The target is holo-[acyl-carrier-protein] synthase from Bacillota, the enzyme that attaches the phosphopantetheine arm to acyl carrier protein. The site is mainly a face of beta strands, rich in aliphatic side chains, with a few serines on it and loops and charged residues around its edge.

Target sequence: MIGIGIDITPIERISGMREKYGDKFLEKLLAQGEQGGNAETLAGLWAAKEAVAKALGSGYNGFGPTDICISRDALGAPSVDLRGKAAEIALSRGITTVKLSISHAAGLAVACAVTLE

The starting design is a 78-residue minibinder with three helices: SPEERRNAREINRLMAEIKRLFARLAKKFKRDGKDPYKELVNLQNQRDAAVAAAGDDDKDLIKALKKFIRKLKAILAQ

Modelled complex:
Amino acid sequence: MIGIGIDITPIERISGMREKYGDKFLEKLLAQGEQGGNAETLAGLWAAKEAVAKALGSGYNGFGPTDICISRDALGAPSVDLRGKAAEIALSRGITTVKLSISHAAGLAVACAVTLE
Amino acid sequence: SPEERRNAREINRLMAEIKRLFARLAKKFKRDGKDPYKELVNLQNQRDAAVAAAGDDDKDLIKALKKFIRKLKAILAQ
């Protein structure tokens, strides 16, 4: 079964959350070992994780953004590593592959995800 | 199956295209004096409803995504 998700996140919202919550915001967003960045990068991560969660079936259900680790492969393409409850959901649904694409435009981060068996 | 793999590649291609169209539409909406976030969220909600109506069949999902892409292209052309 193929799952899909897309999310749009204003960069300004991320700037605001970072300003208001500081490191607490990063702790809620970043998976262990995941690198942060400027507001544009963080908005991309936020949108990407939301899109992946949607593609898994129901959005964030029993897990949060820290269970989804996003990195870049050797070619610079986004790569997804699922952990904790997110990994359990993927396993129970027979999901072996997560495809992810991220763009920025007009003050927004836009991400799409596809989960494949 | 070869058919399942073909459908997976097509769905991935269509989703990447939708993302690219959303990026282009964000710029258009901003240029037109609209709130790009509000407009794109509205379009996303319409896509979600169409996808839910398509159910679990890969071919029906592909059809729904293609129809949505035609809608996005039409808006972009305005």
């Amino acid at each position: 079964m193929i799952g899909i998700g897309i999310d749009i996140t204003p960069i300004e919202r991320i700037s605001g959350m970072r300003e208001k919550y500081g490191d607490k915001f990063l702790e809620k967003l970043l998976a262990q070992g995941e690198q942060g960045g400027n507001a544009e990068t963080l908005a991309g991560l936020w949108a990407a994780k939301e899109a992946v969660a949607k593609a898994l079936g129901s959005g964030y259900n029993g897990f949060g953004p820290t269970d989804i680790c996003i990195s870049r492969d050797a070619l610079g393409a986004p790569s997804v590593d699922l952990r904790g409850k997110a990994a359990e959901i993927a396993l129970s649904r027979g999901i072996t592959t997560v495809k992810l694409s991220i763009s920025h435009a007009a003050g927004l981060a836009v991400a799409c995800a596809v989960t494949l068996e | 199956s070869p058919e399942e793999r073909r459908n997976a590649r097509e769905i991935n291609r269509l989703m990447a295209e939708i993302k690219r169209l959303f990026a282009r539409l964000a710029k258009k909406f901003k240029r037109d004096g609209k709130d790009p976030y509000k407009e794109l969220v509205n379009l996303q909600n319409q896509r979600d409803a169409a996808v839910a109506a398509a159910g679990d069949d890969d071919k029906d999902l592909i059809k729904a995504l293609k129809k949505f892409i035609r809608k996005l292209k039409a808006i972009l052309a305005q």

All the structures and outcomes here are computed predictions, and none has been measured in an experiment. Each mutant is made from, and compared with, the best design so far, called the parent. Edited positions always belong to the binder, and target residues are marked as such.

## Mutant 1: N7L/D58S

N7L/D58S is predicted to weaken binding greatly. In the parent, N7 on helix 1 and D58 on helix 3 only graze target I2. The edits remove a polar amide and a negative charge, and the mutant has no reliable placement on the target. Such marginal contacts do not explain the loss, and neither edit can be singled out.

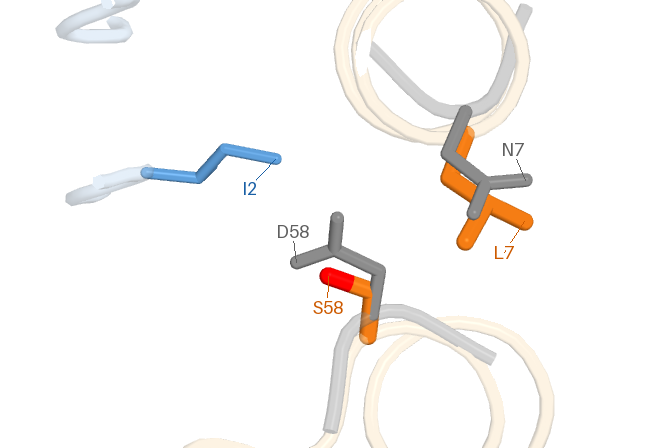
N7L/D58S near target I2, with old side chains in gray, new ones in orange and the target's residues in blue. Dashes in these pictures mark polar contacts in a single prediction; the text goes by what most predictions agree on, which may be fewer bonds.

## Mutant 2: A26F

With A26F, predicted binding weakens sharply. A26, on helix 1, rests against target A105, and with phenylalanine there the complex is no longer modelled with confidence. Two alanines allow a very close approach, so there is probably no room for a ring.

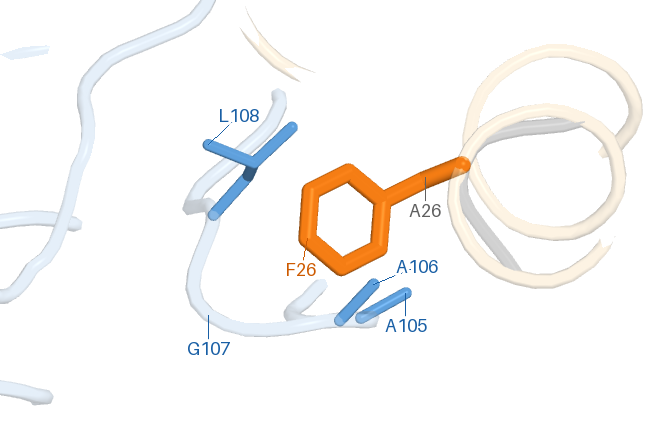
A26F superimposed on the parent's pose, with target A105, A106, G107 and L108.

## Mutant 3: D58E

D58E is predicted to weaken binding. Glutamate keeps the charge and adds a methylene, turning a glancing contact with target I2 into real packing. The contacts do not account for the decline, but they show that touching more of the target need not improve a design.

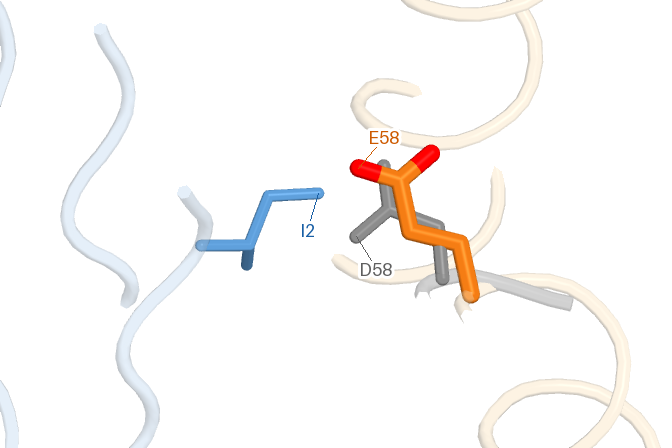
D58E beside target I2.

## Mutant 4: K27A/Y37L

The pair K27A/Y37L is predicted to weaken binding severely. K27 on helix 1 lies against target A105, while Y37 on helix 2 covers target I8, P10 and L108 and hydrogen-bonds to target R13. The mutant has no dependable pose. Leucine lacks both the broad ring and the hydroxyl, a plausible cause, although shortening K27 may also contribute.

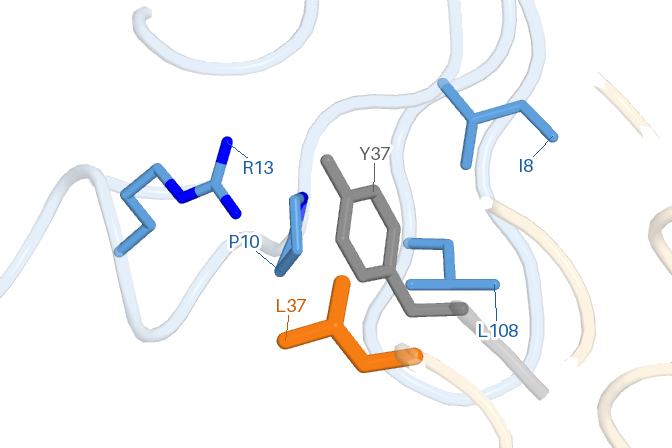
Y37L among target I8, P10, R13 and L108.

## Mutant 5: F22R

Predicted binding is far weaker with F22R. From helix 1, F22 reaches a hydrophobic patch formed by target I6, I8 and V110, and the arginine version cannot be placed with confidence. The likely cost is burying a charge among side chains that offer it no polar partner.

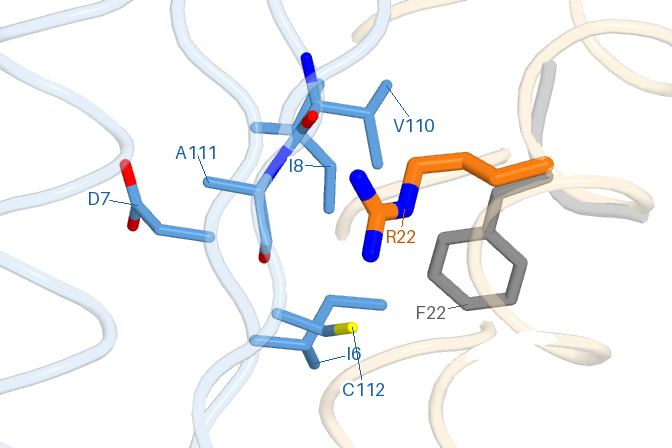
F22R laid onto the parent's pose, with target residues including I6, I8 and V110.

## Mutant 6: Y37W/L61V

Y37W/L61V is predicted to weaken binding by a wide margin. Tryptophan keeps an aromatic ring at position 37, but it is bulkier and lacks the hydroxyl that can bond to target R13. Valine shortens L61 on helix 3, which only brushes target I4. No convincing complex emerges, and the effects of the two edits cannot be separated here.

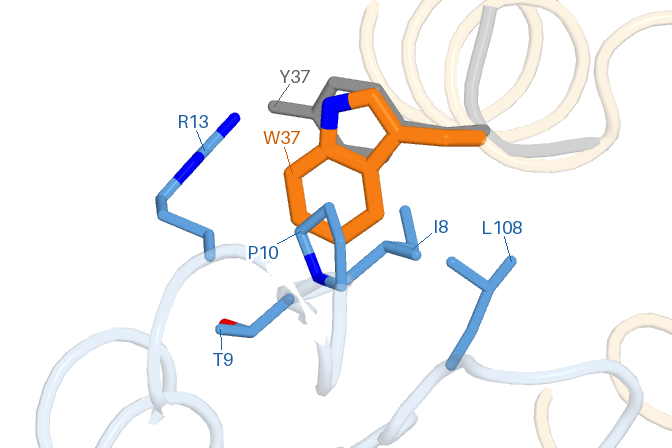
Y37W overlaid on the parent's pose, near target I8, P10, R13 and L108.

## Mutant 7: M15T/P36V

For M15T/P36V, the prediction is much weaker binding. M15 on helix 1 lies across target I4, C112 and V114, and P36 on helix 2 skims target A106 and L108. The mutant's placement is uncertain. Threonine is shorter, more polar and less suited to a helix than methionine, while replacing proline frees the local backbone, so either edit could matter.

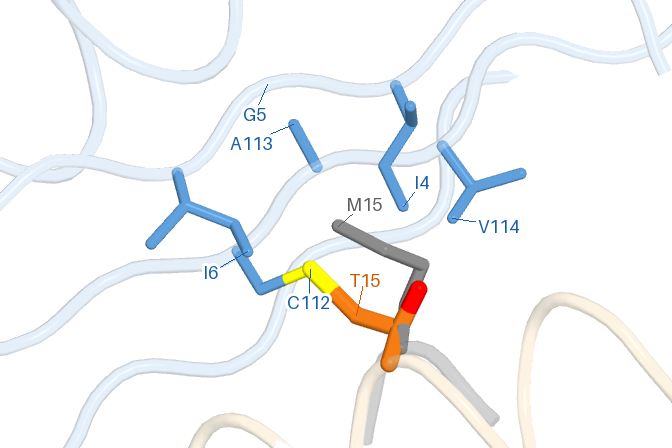
M15T facing target I4, I6, C112 and V114.

## Mutant 8: K19N

K19N is predicted to strengthen binding. K19, on helix 1, hydrogen-bonds to target S101 and S103 while lying against target I102, V110 and C112. Asparagine still meets target S101 and C112 and bonds to S103, and it now also bonds to the backbone of target S101 and V110. Elsewhere, binder R47 gains contact with target I6.

A short, neutral amide can both donate and accept hydrogen bonds, which probably suits this spot better than a long, charged chain. This mutant becomes the parent.

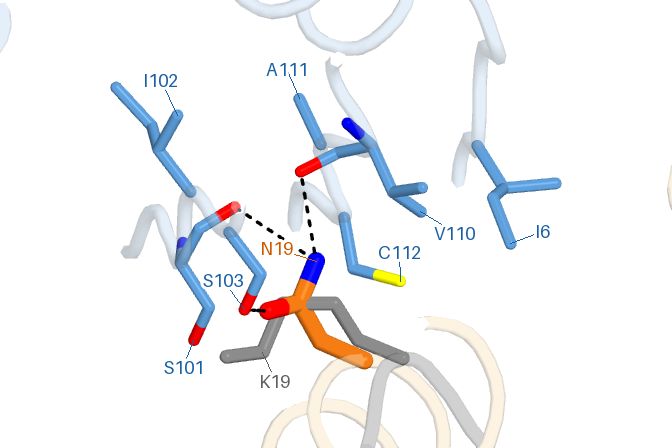
K19N with target S101, I102, S103, V110 and C112.

## Mutant 9: Y37E

Y37E weakens predicted binding drastically. Glutamate could in principle pair with target R13, yet no trustworthy pose results. It cannot replace the ring's coverage of target I8, P10 and L108, which suggests that a possible salt bridge is a poor trade for that packing.

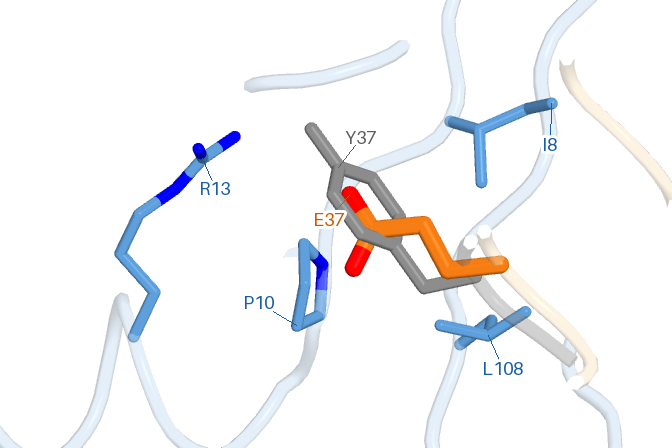
Y37E alongside target I8, P10, R13 and L108.

## Mutant 10: N19R/D58Q

N19R/D58Q is predicted to weaken binding greatly. The binder adopts a different pose and loses the hydrogen bonds from position 19 to target S101, S103 and V110. R19 only grazes target T96 and T97, and Q58 has no lasting contact. Arginine may be too large for the space that asparagine occupies, though its effect is not isolated.

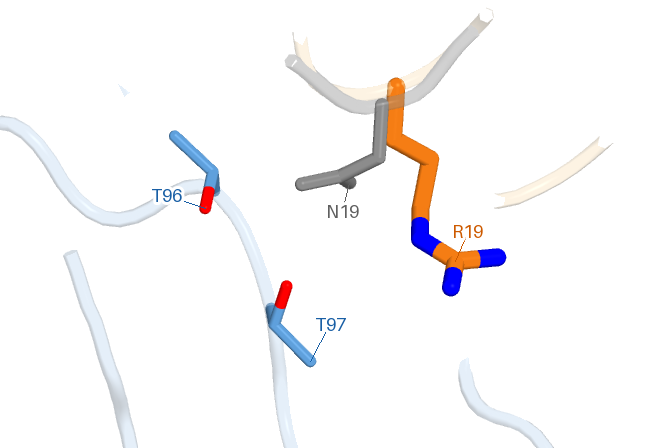
N19R near target T96 and T97, with the parent binder laid onto the mutant's pose.

## Mutant 11: N12V

With N12V, binding is predicted to strengthen. N12 on helix 1 touches only target K99, whereas valine keeps that contact and adds target V114 and L116. The gain probably comes from matching these aliphatic neighbours with a nonpolar side chain of similar size. N12V is carried forward alongside K19N.

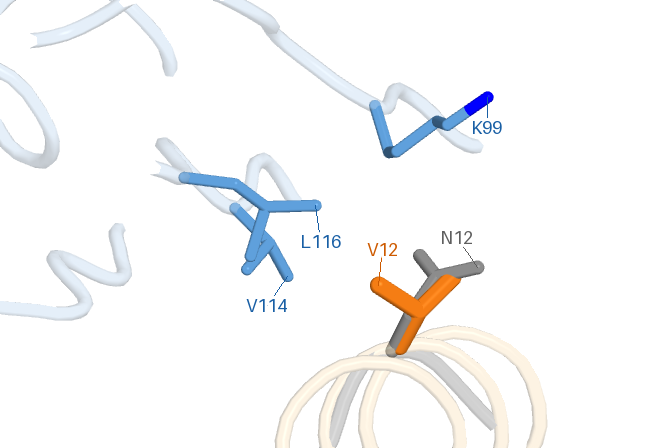
N12V next to target K99, V114 and L116.

## Mutant 12: Q44K/R47V

Q44K/R47V, both on helix 2, is predicted to strengthen binding. K44 still lies against target I6 and I8, but it gives up glutamine's hydrogen bond to the backbone of target I6 and sits near the like charge of target K54. V47 retains arginine's contact with target I6. Binder P36 and L61 also settle against target A106 and I4, respectively.

Valine may suit the nonpolar surface well enough to outweigh the apparent costs at position 44, but neither edit is tested alone. Both join the parent.

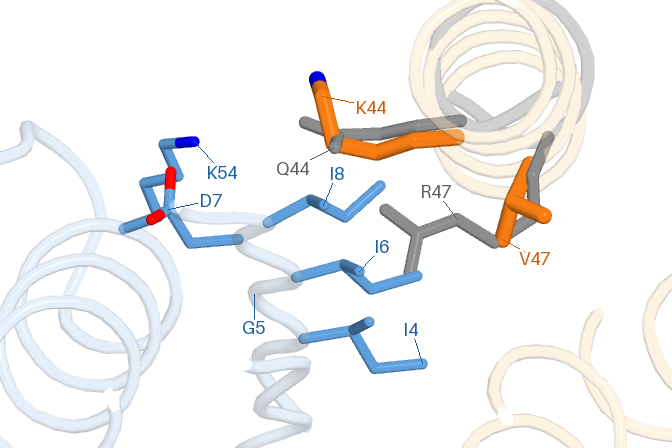
Q44K/R47V with target I4, I6, I8 and K54.

## Mutant 13: A16K/L61V

A16K/L61V leaves predicted binding about the same, so the parent stays. Position 16 on helix 1 only skims target S101 with either side chain. V61 draws back from target I4 and binder A8 loses target L116, while binder I11 and D58 pick up target I4 and I2, perhaps in compensation. Tolerance of L61V here points toward Y37W as the problem in mutant 6, although the parent differs.

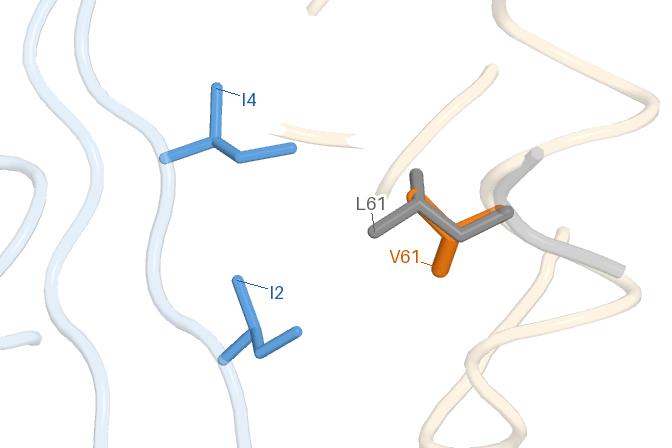
L61V near target I2 and I4.

## Mutant 14: A23G

A23G makes no appreciable difference to predicted binding and is not kept. Alanine and glycine at this helix 1 position both make only faint contact with target S103 and A105. Binder N19 gains packing against target I102 and backbone hydrogen bonding with target S103, but glycine's lower helix propensity may cancel any benefit.

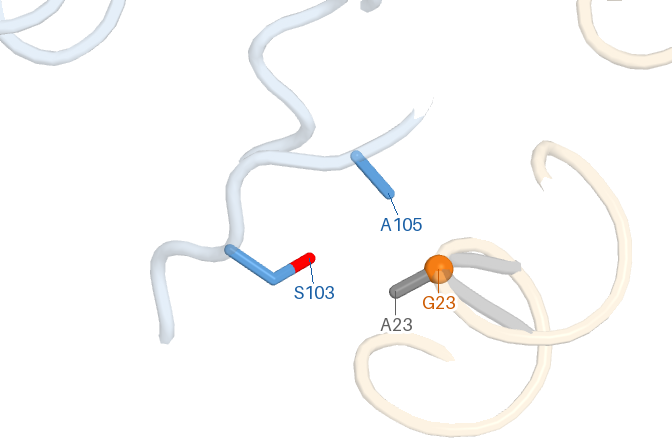
A23G opposite target S103 and A105.

## Mutant 15: K44E/D58A

Predicted binding is essentially unchanged by K44E/D58A, and the parent is retained. E44 keeps the packing on target I6 and I8 and forms a salt bridge with target K54, but it also approaches the negative charge of target D7. A58, like the aspartate, hardly reaches target I2. With both charges nearby on the target, position 44 may have little to gain from either sign.

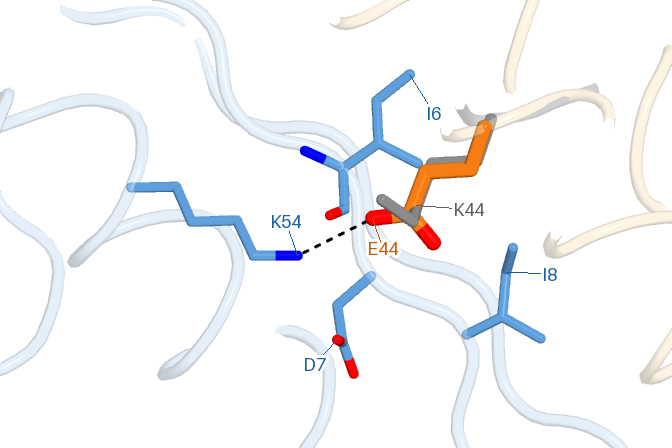
K44E among target I6, D7, I8 and K54.

## Mutant 16: A26E

A26E is predicted to weaken binding severely. The parent's methyl group sits against target A105, and with glutamate no reliable arrangement is found. An aromatic and an acidic replacement have now fared alike, making size the simplest shared explanation.

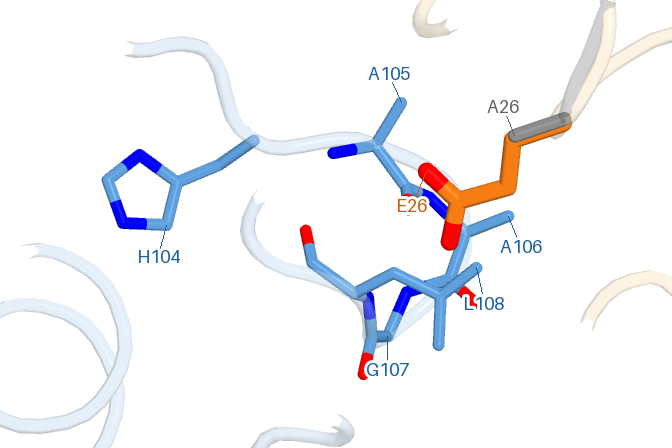
A26E superimposed on the parent's pose, beside target residues H104 through L108.

## Mutant 17: L40F/L61M

L40F/L61M weakens predicted binding. On helix 2, F40 adds target L108 to leucine's contact with target I8, while M61 reaches target M1 as well as I4. Elsewhere, binder I11 trades target I2 for V114, binder A8 loses target L116, and binder F22 loses target I8. The new side chains may gain their contacts by disturbing the wider fit, though the share of each is unknown.

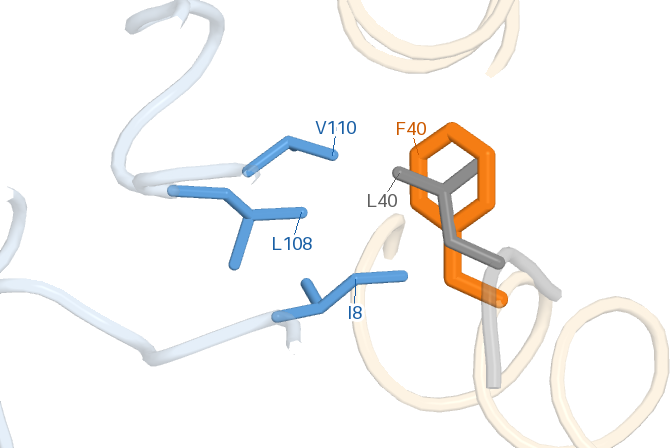
L40F with target I8, L108 and V110.

## Mutant 18: A16G

With A16G, predicted binding holds roughly steady, and the edit is not adopted. Glycine, like alanine and lysine before it, makes only marginal contact with target S101. This side chain seems to contribute little to the interface.

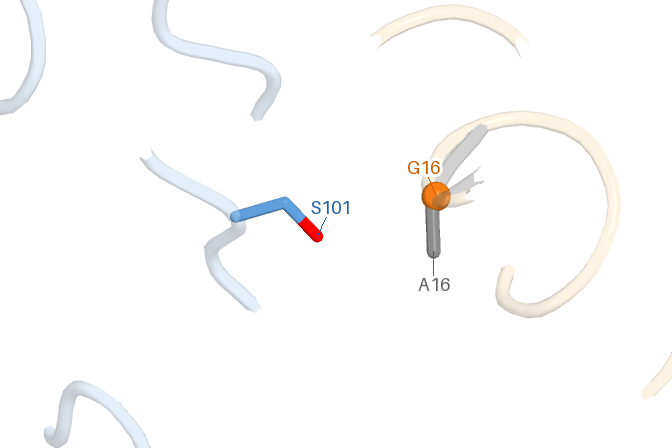
A16G beside target S101.

## Mutant 19: M15A

M15A is predicted to leave binding about where it is, so the parent stands. Methionine spans target I4, I6, C112 and V114, whereas alanine just brushes the last two. Binder L65 comes into contact with target I4 as binder V51 loses it, so repacking may absorb the change. The large loss in mutant 7 may therefore owe more to threonine itself, to P36V or to the earlier parent than to the missing methionine.

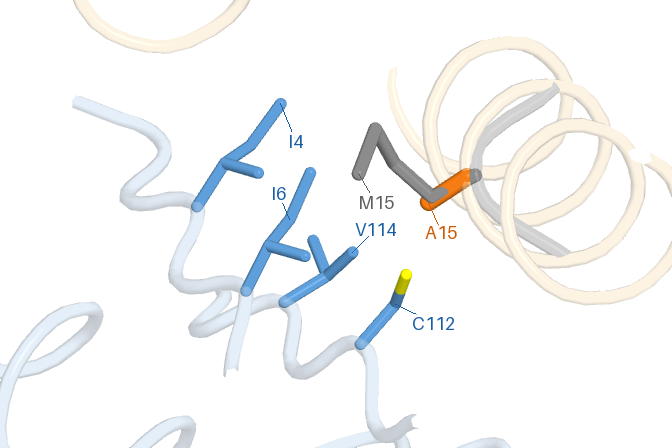
M15A facing target I4, I6, C112 and V114.

## What this target wants

The best design is mutant 12, which carries N12V/K19N/Q44K/R47V. It is predicted to bind far more strongly than the starting design, and its interface is modelled with confidence.

Final sequence: SPEERRNAREIVRLMAEINRLFARLAKKFKRDGKDPYKELVNLKNQVDAAVAAAGDDDKDLIKALKKFIRKLKAILAQ

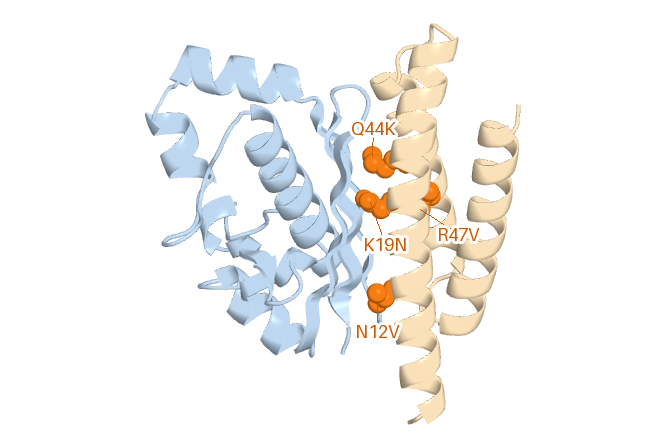
The whole final complex, with the target in pale blue, the binder in pale orange and the side chains that differ from the start as orange spheres.

The predictions favor a mostly nonpolar binder face over the target's strands. Two aromatics appear central: F22 against target I8 and V110, and Y37 against target I8, P10 and L108, with a hydrogen bond to target R13. Compact aliphatic residues extend that face, with V12 by target V114 and L116, L40 on target I8, and V47 on target I6, although V47 is supported only together with Q44K. At position 19, the favored side chain is a short, neutral amide that bonds to target S103 and the nearby backbone. Position 26 does best kept as small as alanine.

There is more latitude at positions 16 and 23, position 15 accepts alanine, and position 44 appears to take either charge while packing on target I6 and I8. The predictions argue against bulk at 26, charged replacements for the rings at 22 and 37, and glutamate at 58. On the less direct evidence of paired edits, they also disfavor arginine at 19, leucine or tryptophan at 37, and phenylalanine at 40 combined with methionine at 61.